How can a small helical protein hold on to a surface made largely of loops, where oily side chains sit among charged ones? The site considered here, on the probable chemoreceptor glutamine deamidase CheD, poses that problem: a binder has to cover nonpolar groups without stranding charges away from water. Every structure and outcome below is a computed prediction of binding, and none comes from an assay.

Target sequence: MSARRLILNVGDWYLGREYDFIETLLGSCVAVTFWHPQARLGGMCHYLLPRRPKEHSGQLADTRYGDETLQLMLKRIKALGFHWPDFEIGLYGGGRIFPAEPATESIGRQNTQFALDYFKQLKLGIARKDINGKGYRYIRLNVYKGTIDMLRDKKLLGSSHAAAKESEQ

Starting binder, an 83-residue miniprotein: MRDEERREAIILARLIAQWEELFQALQEQLPEEQLRRAERRYGGGYRYLIEEFREVYPGADELAEAIAEDLDAFDRALDRLER

A model of the two together, with the target as the first chain:
């Protein structure tokens, strides 16, 4: 018997119960998770940047952008007859991957700050978060349990730590 | 190639692909002045970030292309992360 896994790439999203695990790899991108404890309904989206420039607004939704994908997720939750505050919301990602990125102005921090502000304005709490800092995150949402498993590496690419052996290959 | 080295290479390849997508999105949507500012700030703009990856892991571009074309190997590497 095989667990049903869904792996999300940039701009992908899901909300449902058809999969046992929903997974994604996060560098500077951000994933937002939604979990309903009673319905055992799980969701995740993966966005690249907070917003498109305003001159492009009015086109079809582009779920690579945080404002558009979060709006889509919340609309789908409401369309299914659920109440937004009944979901446990998680926020993950926004890491600094390369040494050249400034720690305080990284794309990752822009992505996480956008989500923090977004949910604050909607008065929706974030139940769990693991954001910013150095390195990448690989996360897995268990749809039945509502738990997150995480593989976390806090190293910047190009730091020349134990990579000398690998670079000689 | 050992399993640990293969897993790390797959993860690095995926992170670089996400950064390339980010670079393209930023270049398409930023005014030329903002792109020049990013270039000055990062010592060559977003190209500097890509070149750092290549300097740390020579051959990563070729491996990343191979891994991107082999989704089964990527899926198997991710399954090992569960253990």
């Amino acid at each position: 018997m095989s667990a049903r896994r869904l792996i999300l790439n940039v701009g992908d999203w899901y909300l449902g119960r058809e999969y046992d695990f929903i997974e994604t790899l996060l560098g500077s991108c951000v994933a937002v998770t939604f979990w309903h404890p009673q319905a055992r309904l799980g969701g995740m989206c993966h966005y690249l940047l907070p917003r498109r420039p305003k001159e492009h607004s009015g086109q079809l939704a582009d779920t690579r952008y945080g404002d558009e994908t979060l709006q889509l997720m919340l609309k789908r939750i409401k369309a299914l007859g659920f109440h937004w505050p009944d979901f446990e919301i998680g926020l993950y990602g926004g890491g600094r991957i390369f040494p050249a990125e400034p720690a305080t102005e990284s794309i990752g921090r822009q992505n996480t700050q956008f989500a923090l502000d977004y949910f604050k304005q909607l008065k929706l709490g974030i139940a769990r978060k693991d954001i910013n800092g150095k390195g990448y995150r690989y996360i897995r949402l268990n749809v039945y349990k509502g738990t997150i498993d995480m593989l976390r590496d806090k190293k910047l690419l190009g730091s020349s730590h134990a990579a000398a052996k690998e670079s000689e290959q | 190639m050992r399993d640990e080295e293969r897993r790390e290479a797959i993860i690095l390849a995926r992170l670089i692909a996400q950064w390339e997508e980010l670079f393209q999105a930023l270049q398409e949507q930023l005014p030329e002045e903002q792109l020049r500012r990013a270039e000055r700030r990062y010592g060559g703009g977003y190209r500097y970030l890509i070149e750092e990856f290549r300097e740390v892991y020579p051959g990563a571009d070729e491996l990343a292309e191979a891994i991107a074309e082999d989704l089964d190997a990527f899926d198997r590497a991710l399954d090992r992360l569960e253990r």

Each design alters the best design so far and is compared with it. The changed residues always belong to the binder, and the partners they contact belong to the target.

## Design 1

Q: What happens with p.Trp19Tyr and p.Ala25Trp, both in helix 1?

A: The design ranks lower, so the start is kept. Trp19 lies against the target's Phe98 and Glu101, while Ala25 only grazes Leu48, Leu49 and Tyr65. The variant has no reliable placement. A smaller ring at 19 may cover too little, or a large one at 25 may crowd the site.

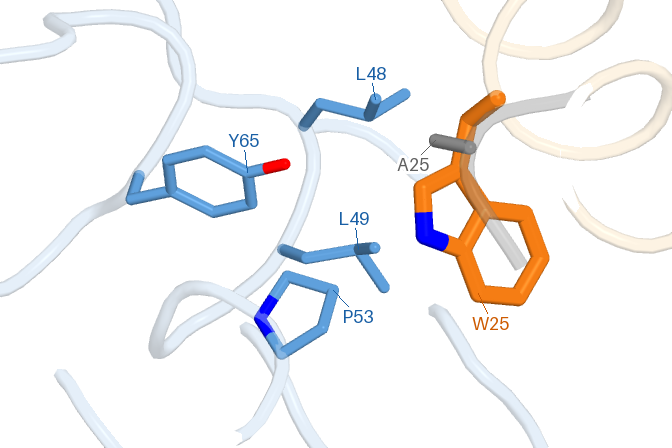
The p.Ala25Trp change near target Leu48, Leu49, Pro53 and Tyr65, with the old side chain gray, the new one orange and target residues blue. Only one of the repeated predictions is pictured each time, with dashes for its possible hydrogen bonds; some don't hold up in repeat predictions, and the text doesn't count them.

## Design 2

Q: How do p.Glu8Asn in helix 1 and p.Tyr42Arg in helix 2 fare?

A: The predicted effect is negative, and neither is retained. Glu8 has no lasting partner, whereas Tyr42 rests on the target's Glu101 and Pro102. With no dependable pose for the variant, the loss of that aromatic face is a plausible but unproven cause.

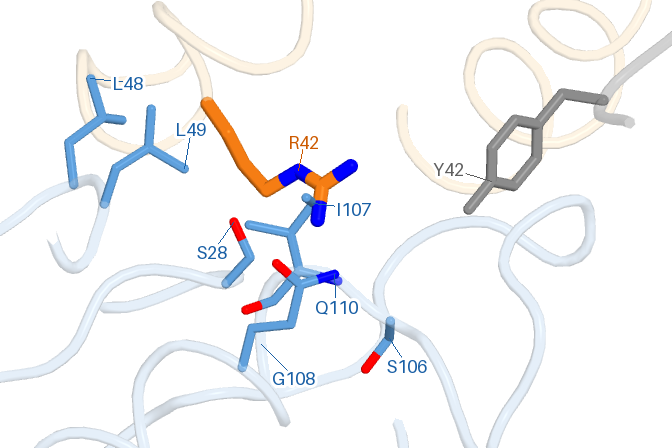
The p.Tyr42Arg change, laid onto the earlier pose, near target Ser28, Leu48, Leu49 and Ile107.

## Design 3

Q: What follows from p.Leu12Gln in helix 1 with p.Asp70Ala in helix 4?

A: This design ranks far higher and becomes the best so far. Gln12 touches the target's Leu157, as leucine did. Asp70 had no steady partner, but Ala70 meets Ile107. The binder shifts: its Glu28 gains a salt bridge to Arg64, though close to the like-charged Asp62, and its Arg41 loses one to Glu105. Removing a carboxylate may let helix 4 approach a nonpolar surface, but neither change is tested alone.

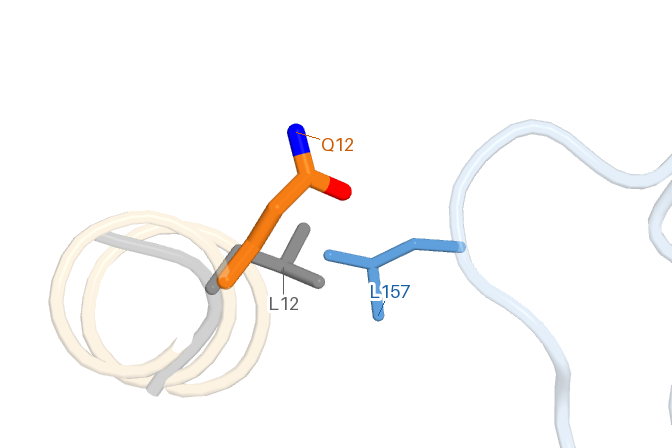
The p.Leu12Gln change beside target Leu157.

## Design 4

Q: What about p.Gln12Asp in helix 1 and p.Phe74Met in helix 4?

A: The pair ranks lower and is dropped. Asp12 keeps the contact with the target's Leu157 and adds a salt bridge to Lys155. Met74, however, scarcely reaches Phe98, which Phe74 lay against, and the binder's Leu63 leaves Pro50 and Arg51. An exposed salt bridge may be poor compensation for lost ring packing.

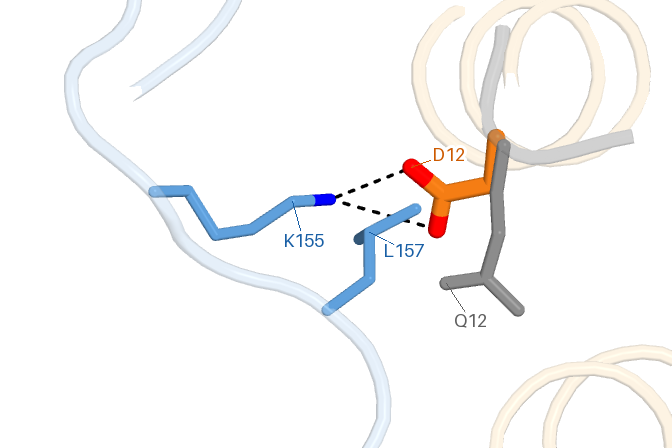
The p.Gln12Asp change with target Lys155 and Leu157.

## Design 5

Q: What does p.Ala73Arg do in helix 4?

A: Its predicted effect is strongly negative, and alanine stays. Ala73 sits against the target's Ala100 and Glu101; arginine touches Gly158 instead. The binder moves, and its Tyr57 loses contact with Arg51 and Arg52. The long, charged side chain probably cannot fit where the methyl group did, even with a glutamate nearby.

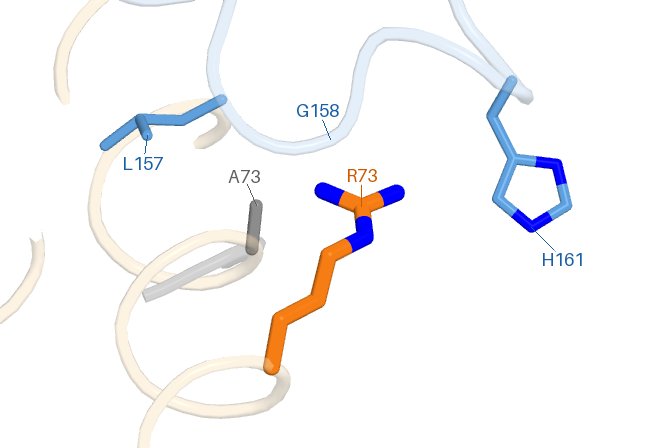
The p.Ala73Arg change near target Leu157, Gly158 and His161, with the old binder laid onto the new pose.

## Design 6

Q: How does helix 1 respond to p.Leu15Met and p.Glu21Gln?

A: The design ranks far lower and is set aside. Leu15 nestles against the target's Leu25, Tyr136 and Leu157, and Glu21 touches Val10. Both swaps look mild, yet the complex can no longer be modelled with confidence. Methionine may fill the nonpolar patch less well than branched leucine, or the lost charge may matter.

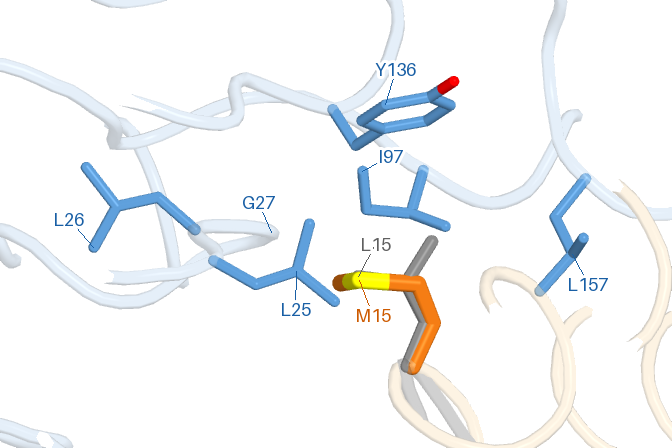
The p.Leu15Met change among target Leu25, Ile97, Tyr136 and Leu157.

## Design 7

Q: What is the effect of p.Leu63Phe in helix 4?

A: It is negative by a wide margin, so leucine remains. Leu63 contacts the target's Pro50, Arg51 and Gln110. Phenylalanine meets Ile107 instead, in a shifted pose that takes the binder's Tyr57 off Arg51, Arg52 and Pro53. Both residues are hydrophobic, so size and shape are the likely issue.

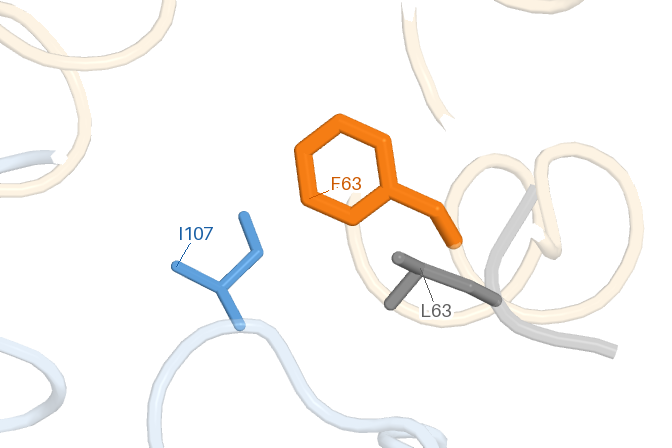
The p.Leu63Phe change beside target Ile107, with the old binder laid onto the new pose.

## Design 8

Q: Where does p.Arg76Val, in helix 4, leave the design?

A: It ranks lower, and arginine is kept. Arg76 only brushes the target's Ala100, and valine has no consistent partner. Even so, the pose moves and the binder's Leu63 loses Pro50 and Arg51. Direct contacts do not explain this; valine's low helix propensity might contribute.

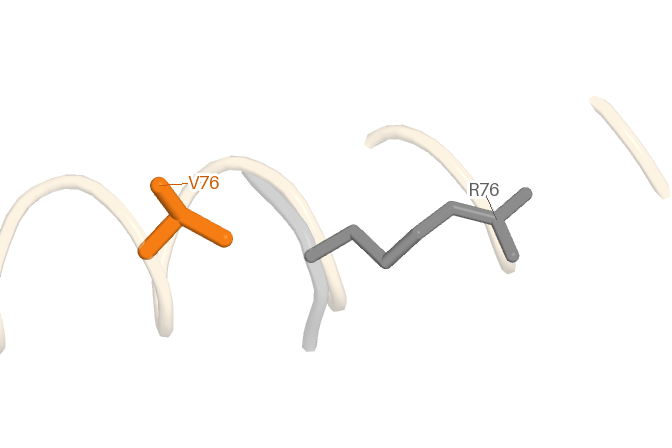
The p.Arg76Val change, with the old binder laid onto the new pose and no target residue close enough to draw.

## Design 9

Q: What comes of p.Tyr57Phe, in the loop before helix 4?

A: The predicted effect is positive, and this is now the best design so far. Tyr57 hydrogen-bonds to the backbone of the target's Arg51 and lies on Arg52 and Pro53. Phe57 settles on Ile107 instead. As the binder repositions, its Leu26 reaches Pro53, and its Gln29 and Phe53 reach Lys54. Without a hydroxyl to satisfy, the ring seems free to take a more nonpolar site.

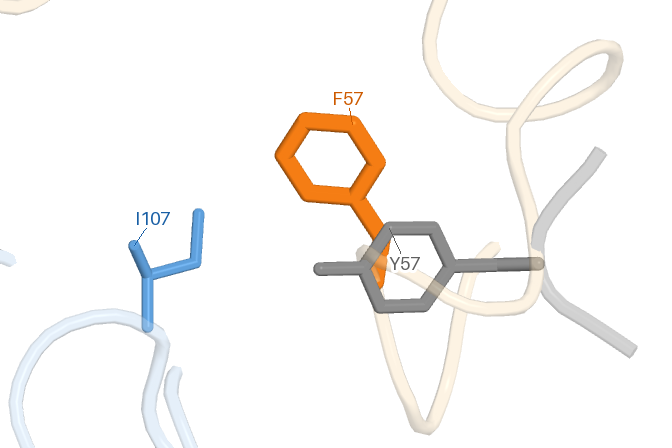
The p.Tyr57Phe change beside target Ile107, with the old binder laid onto the new pose.

## Design 10

Q: How do p.Ala25Met in helix 1 and p.Phe53Asp in the loop before helix 4 perform?

A: They rank far lower, and both are discarded. Ala25 lightly touches the target's Leu48, Arg64 and Tyr65, while the binder's Phe53 covers Pro53 and Lys54. No trustworthy pose emerges. Aspartate cannot replace a ring against proline, and methionine may be too large. Both enlargements of position 25 have come with another change, so crowding remains a guess.

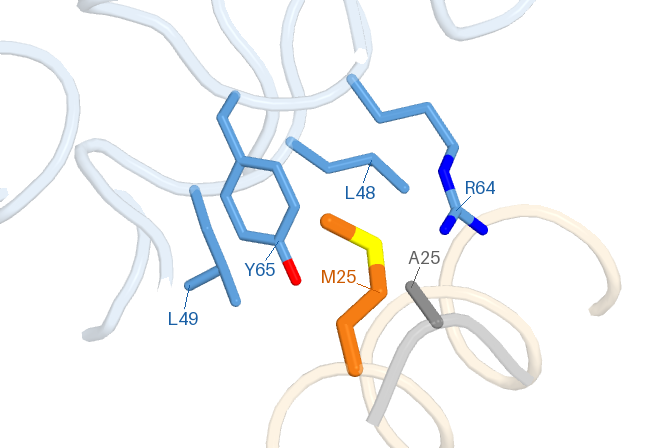
The p.Ala25Met change near target Leu48, Leu49, Arg64 and Tyr65.

## Design 11

Q: What results from p.Leu26Lys in helix 1?

A: The design ranks much lower, so Leu26 stays. Leucine rests on the target's Pro53, and with lysine the binder's position becomes uncertain. A positive charge probably suits neither the proline ring nor the neighboring Arg52 and Lys54.

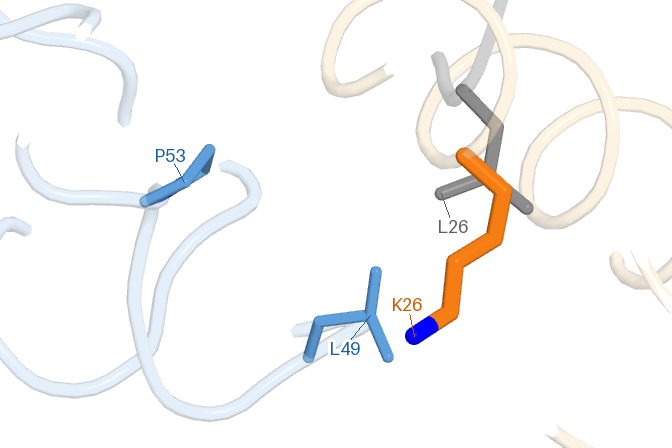
The p.Leu26Lys change near target Leu49 and Pro53.

## Design 12

Q: And p.Ile67Ala, in helix 4?

A: The predicted effect is large and negative; isoleucine is retained. Ile67 presses on the target's Phe98, and the alanine variant cannot be placed reliably. Trimming the side chain to a methyl likely leaves a gap beside that ring, and may also loosen the binder's own core.

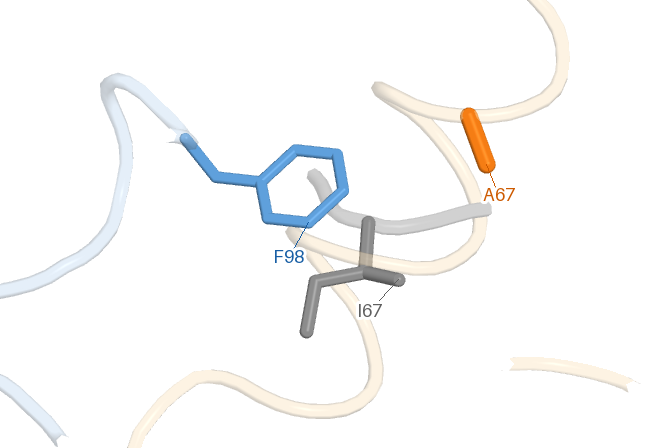
The p.Ile67Ala change beside target Phe98, laid onto the earlier pose.

## Design 13

Q: What do p.Glu28Val in helix 1 and p.Glu52Ser in helix 3 bring?

A: A far lower rank, and neither goes forward. Glu28 pairs with the target's Arg64 while lying near Asp62, and the backbone of Glu52 hydrogen-bonds to Lys54. The variant yields no convincing complex. Serine could in principle keep a backbone bond, but valine cannot form a salt bridge, which tentatively points to position 28.

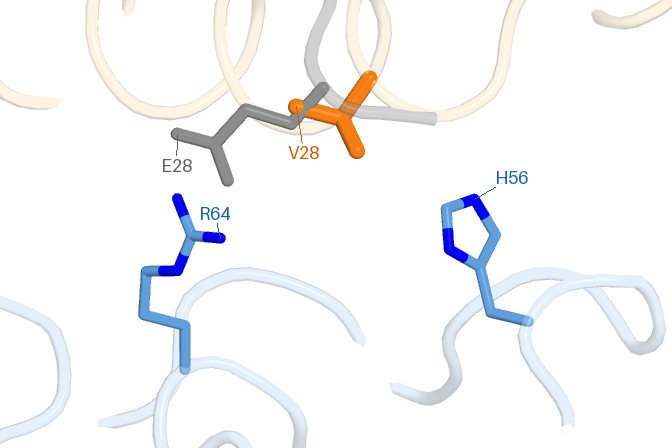
The p.Glu28Val change near target His56 and Arg64.

## Design 14

Q: How does the loop before helix 4 take p.Val56Gln and p.Pro58Arg?

A: The effect is strongly negative, and the loop stays as it is. Val56 touches the target's Ile107 and hydrogen-bonds through its backbone to Gln110; Pro58 lies against Pro102 and Glu105. The variant's pose is unresolved. Two long polar residues may sacrifice both compact packing and the stiffness that proline supplies.

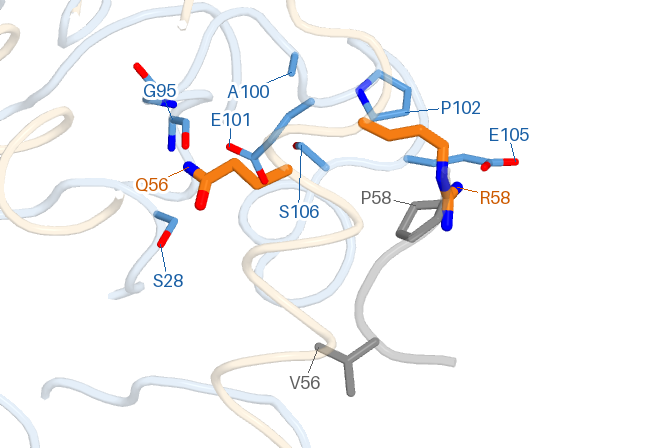
The p.Val56Gln and p.Pro58Arg changes, laid onto the earlier pose, near target Ile97, Glu101, Pro102 and Glu105.

## Design 15

Q: What happens with p.Leu22Val in helix 1 and p.Ala66Ser in helix 4?

A: The design ranks higher, and both changes carry forward. Leu22 touches the target's Leu48 and Leu49, whereas valine keeps only Leu48. Ala66 hardly reaches Ala100, but serine contacts it and hydrogen-bonds to its backbone. The binder's Gln18 also gains a backbone partner in Gly27, and its Ala70 reaches Leu157. The new hydroxyl, a closer seating of helix 1, or both could account for the gain.

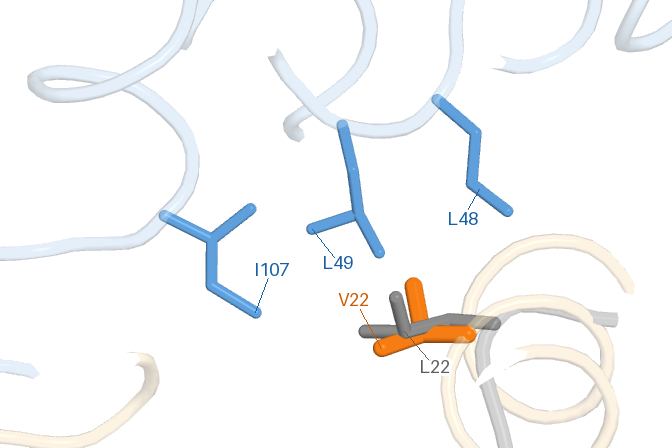
The p.Leu22Val change near target Leu48, Leu49 and Ile107.

## Design 16

Q: What does p.Gly59Glu do in the loop before helix 4?

A: It ranks far lower, and glycine is kept. Gly59 just skims the target's Pro102, and glutamate leaves no well-defined pose. So faint a contact explains little. The turn may need glycine's backbone freedom, or the target's nearby glutamates may repel the new charge.

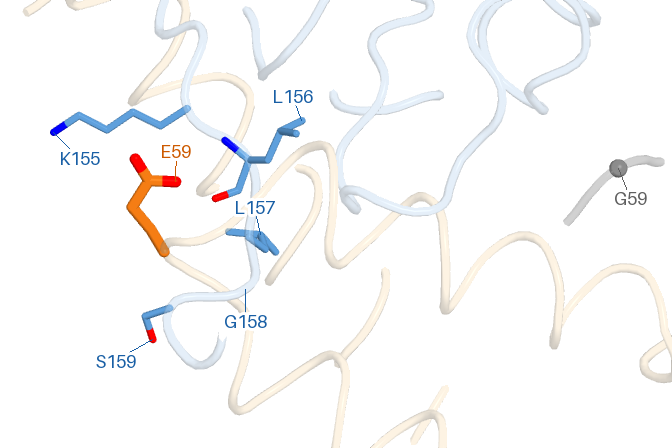
The p.Gly59Glu change, laid onto the earlier pose, near target Lys155, Leu156, Leu157 and Gly158.

## What the target wants

Design 15 is the best overall. It ranks far higher than the start, has a confidently predicted interface, and carries p.Leu12Gln, p.Leu22Val, p.Tyr57Phe, p.Ala66Ser and p.Asp70Ala.

Final binder: MRDEERREAIIQARLIAQWEEVFQALQEQLPEEQLRRAERRYGGGYRYLIEEFREVFPGADELAESIAEALDAFDRALDRLER

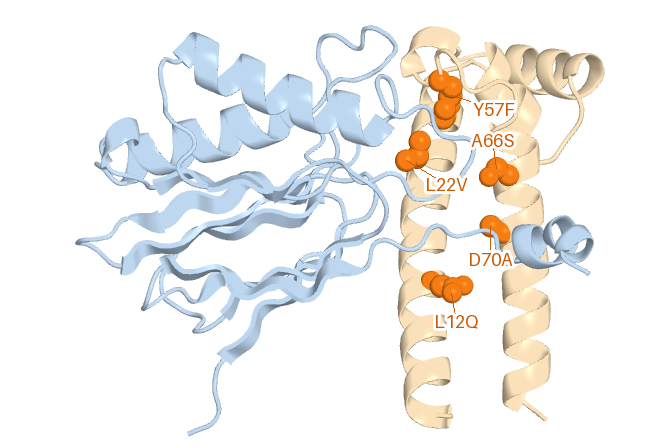
The final complex, with the target pale blue, the binder pale orange and side chains that differ from the start as orange spheres.

The predictions favor closely fitted nonpolar side chains around the target's Phe98 and Ile107. The binder's Trp19 touches both, Leu63, Ile67 and Ala70 meet Phe98, and Val56 and Phe57 meet Ile107. Along helix 1, Ile11 and Leu15 cover the target's Leu25 and Tyr136, and Val22 meets Leu48. The binder's Phe53 supplies a ring against Pro53.

Polar groups appear most useful where they have a definite partner: the binder's Gln18 with the backbone of Leu25 and Gly27, Ser66 with that of Ala100, Gln29 with His56 and Tyr65, and Glu28 with Arg64. These roles are inferred from the models, without single changes to confirm them.

Taken singly, the changes favor phenylalanine over tyrosine at binder position 57. They argue against lysine at 26, glutamate at 59, phenylalanine at 63, alanine at 67, arginine at 73 and valine at 76. Overall, the predictions favor preserving the fit of the nonpolar contacts and the shape of the binder's loop, and avoiding new charges in close quarters.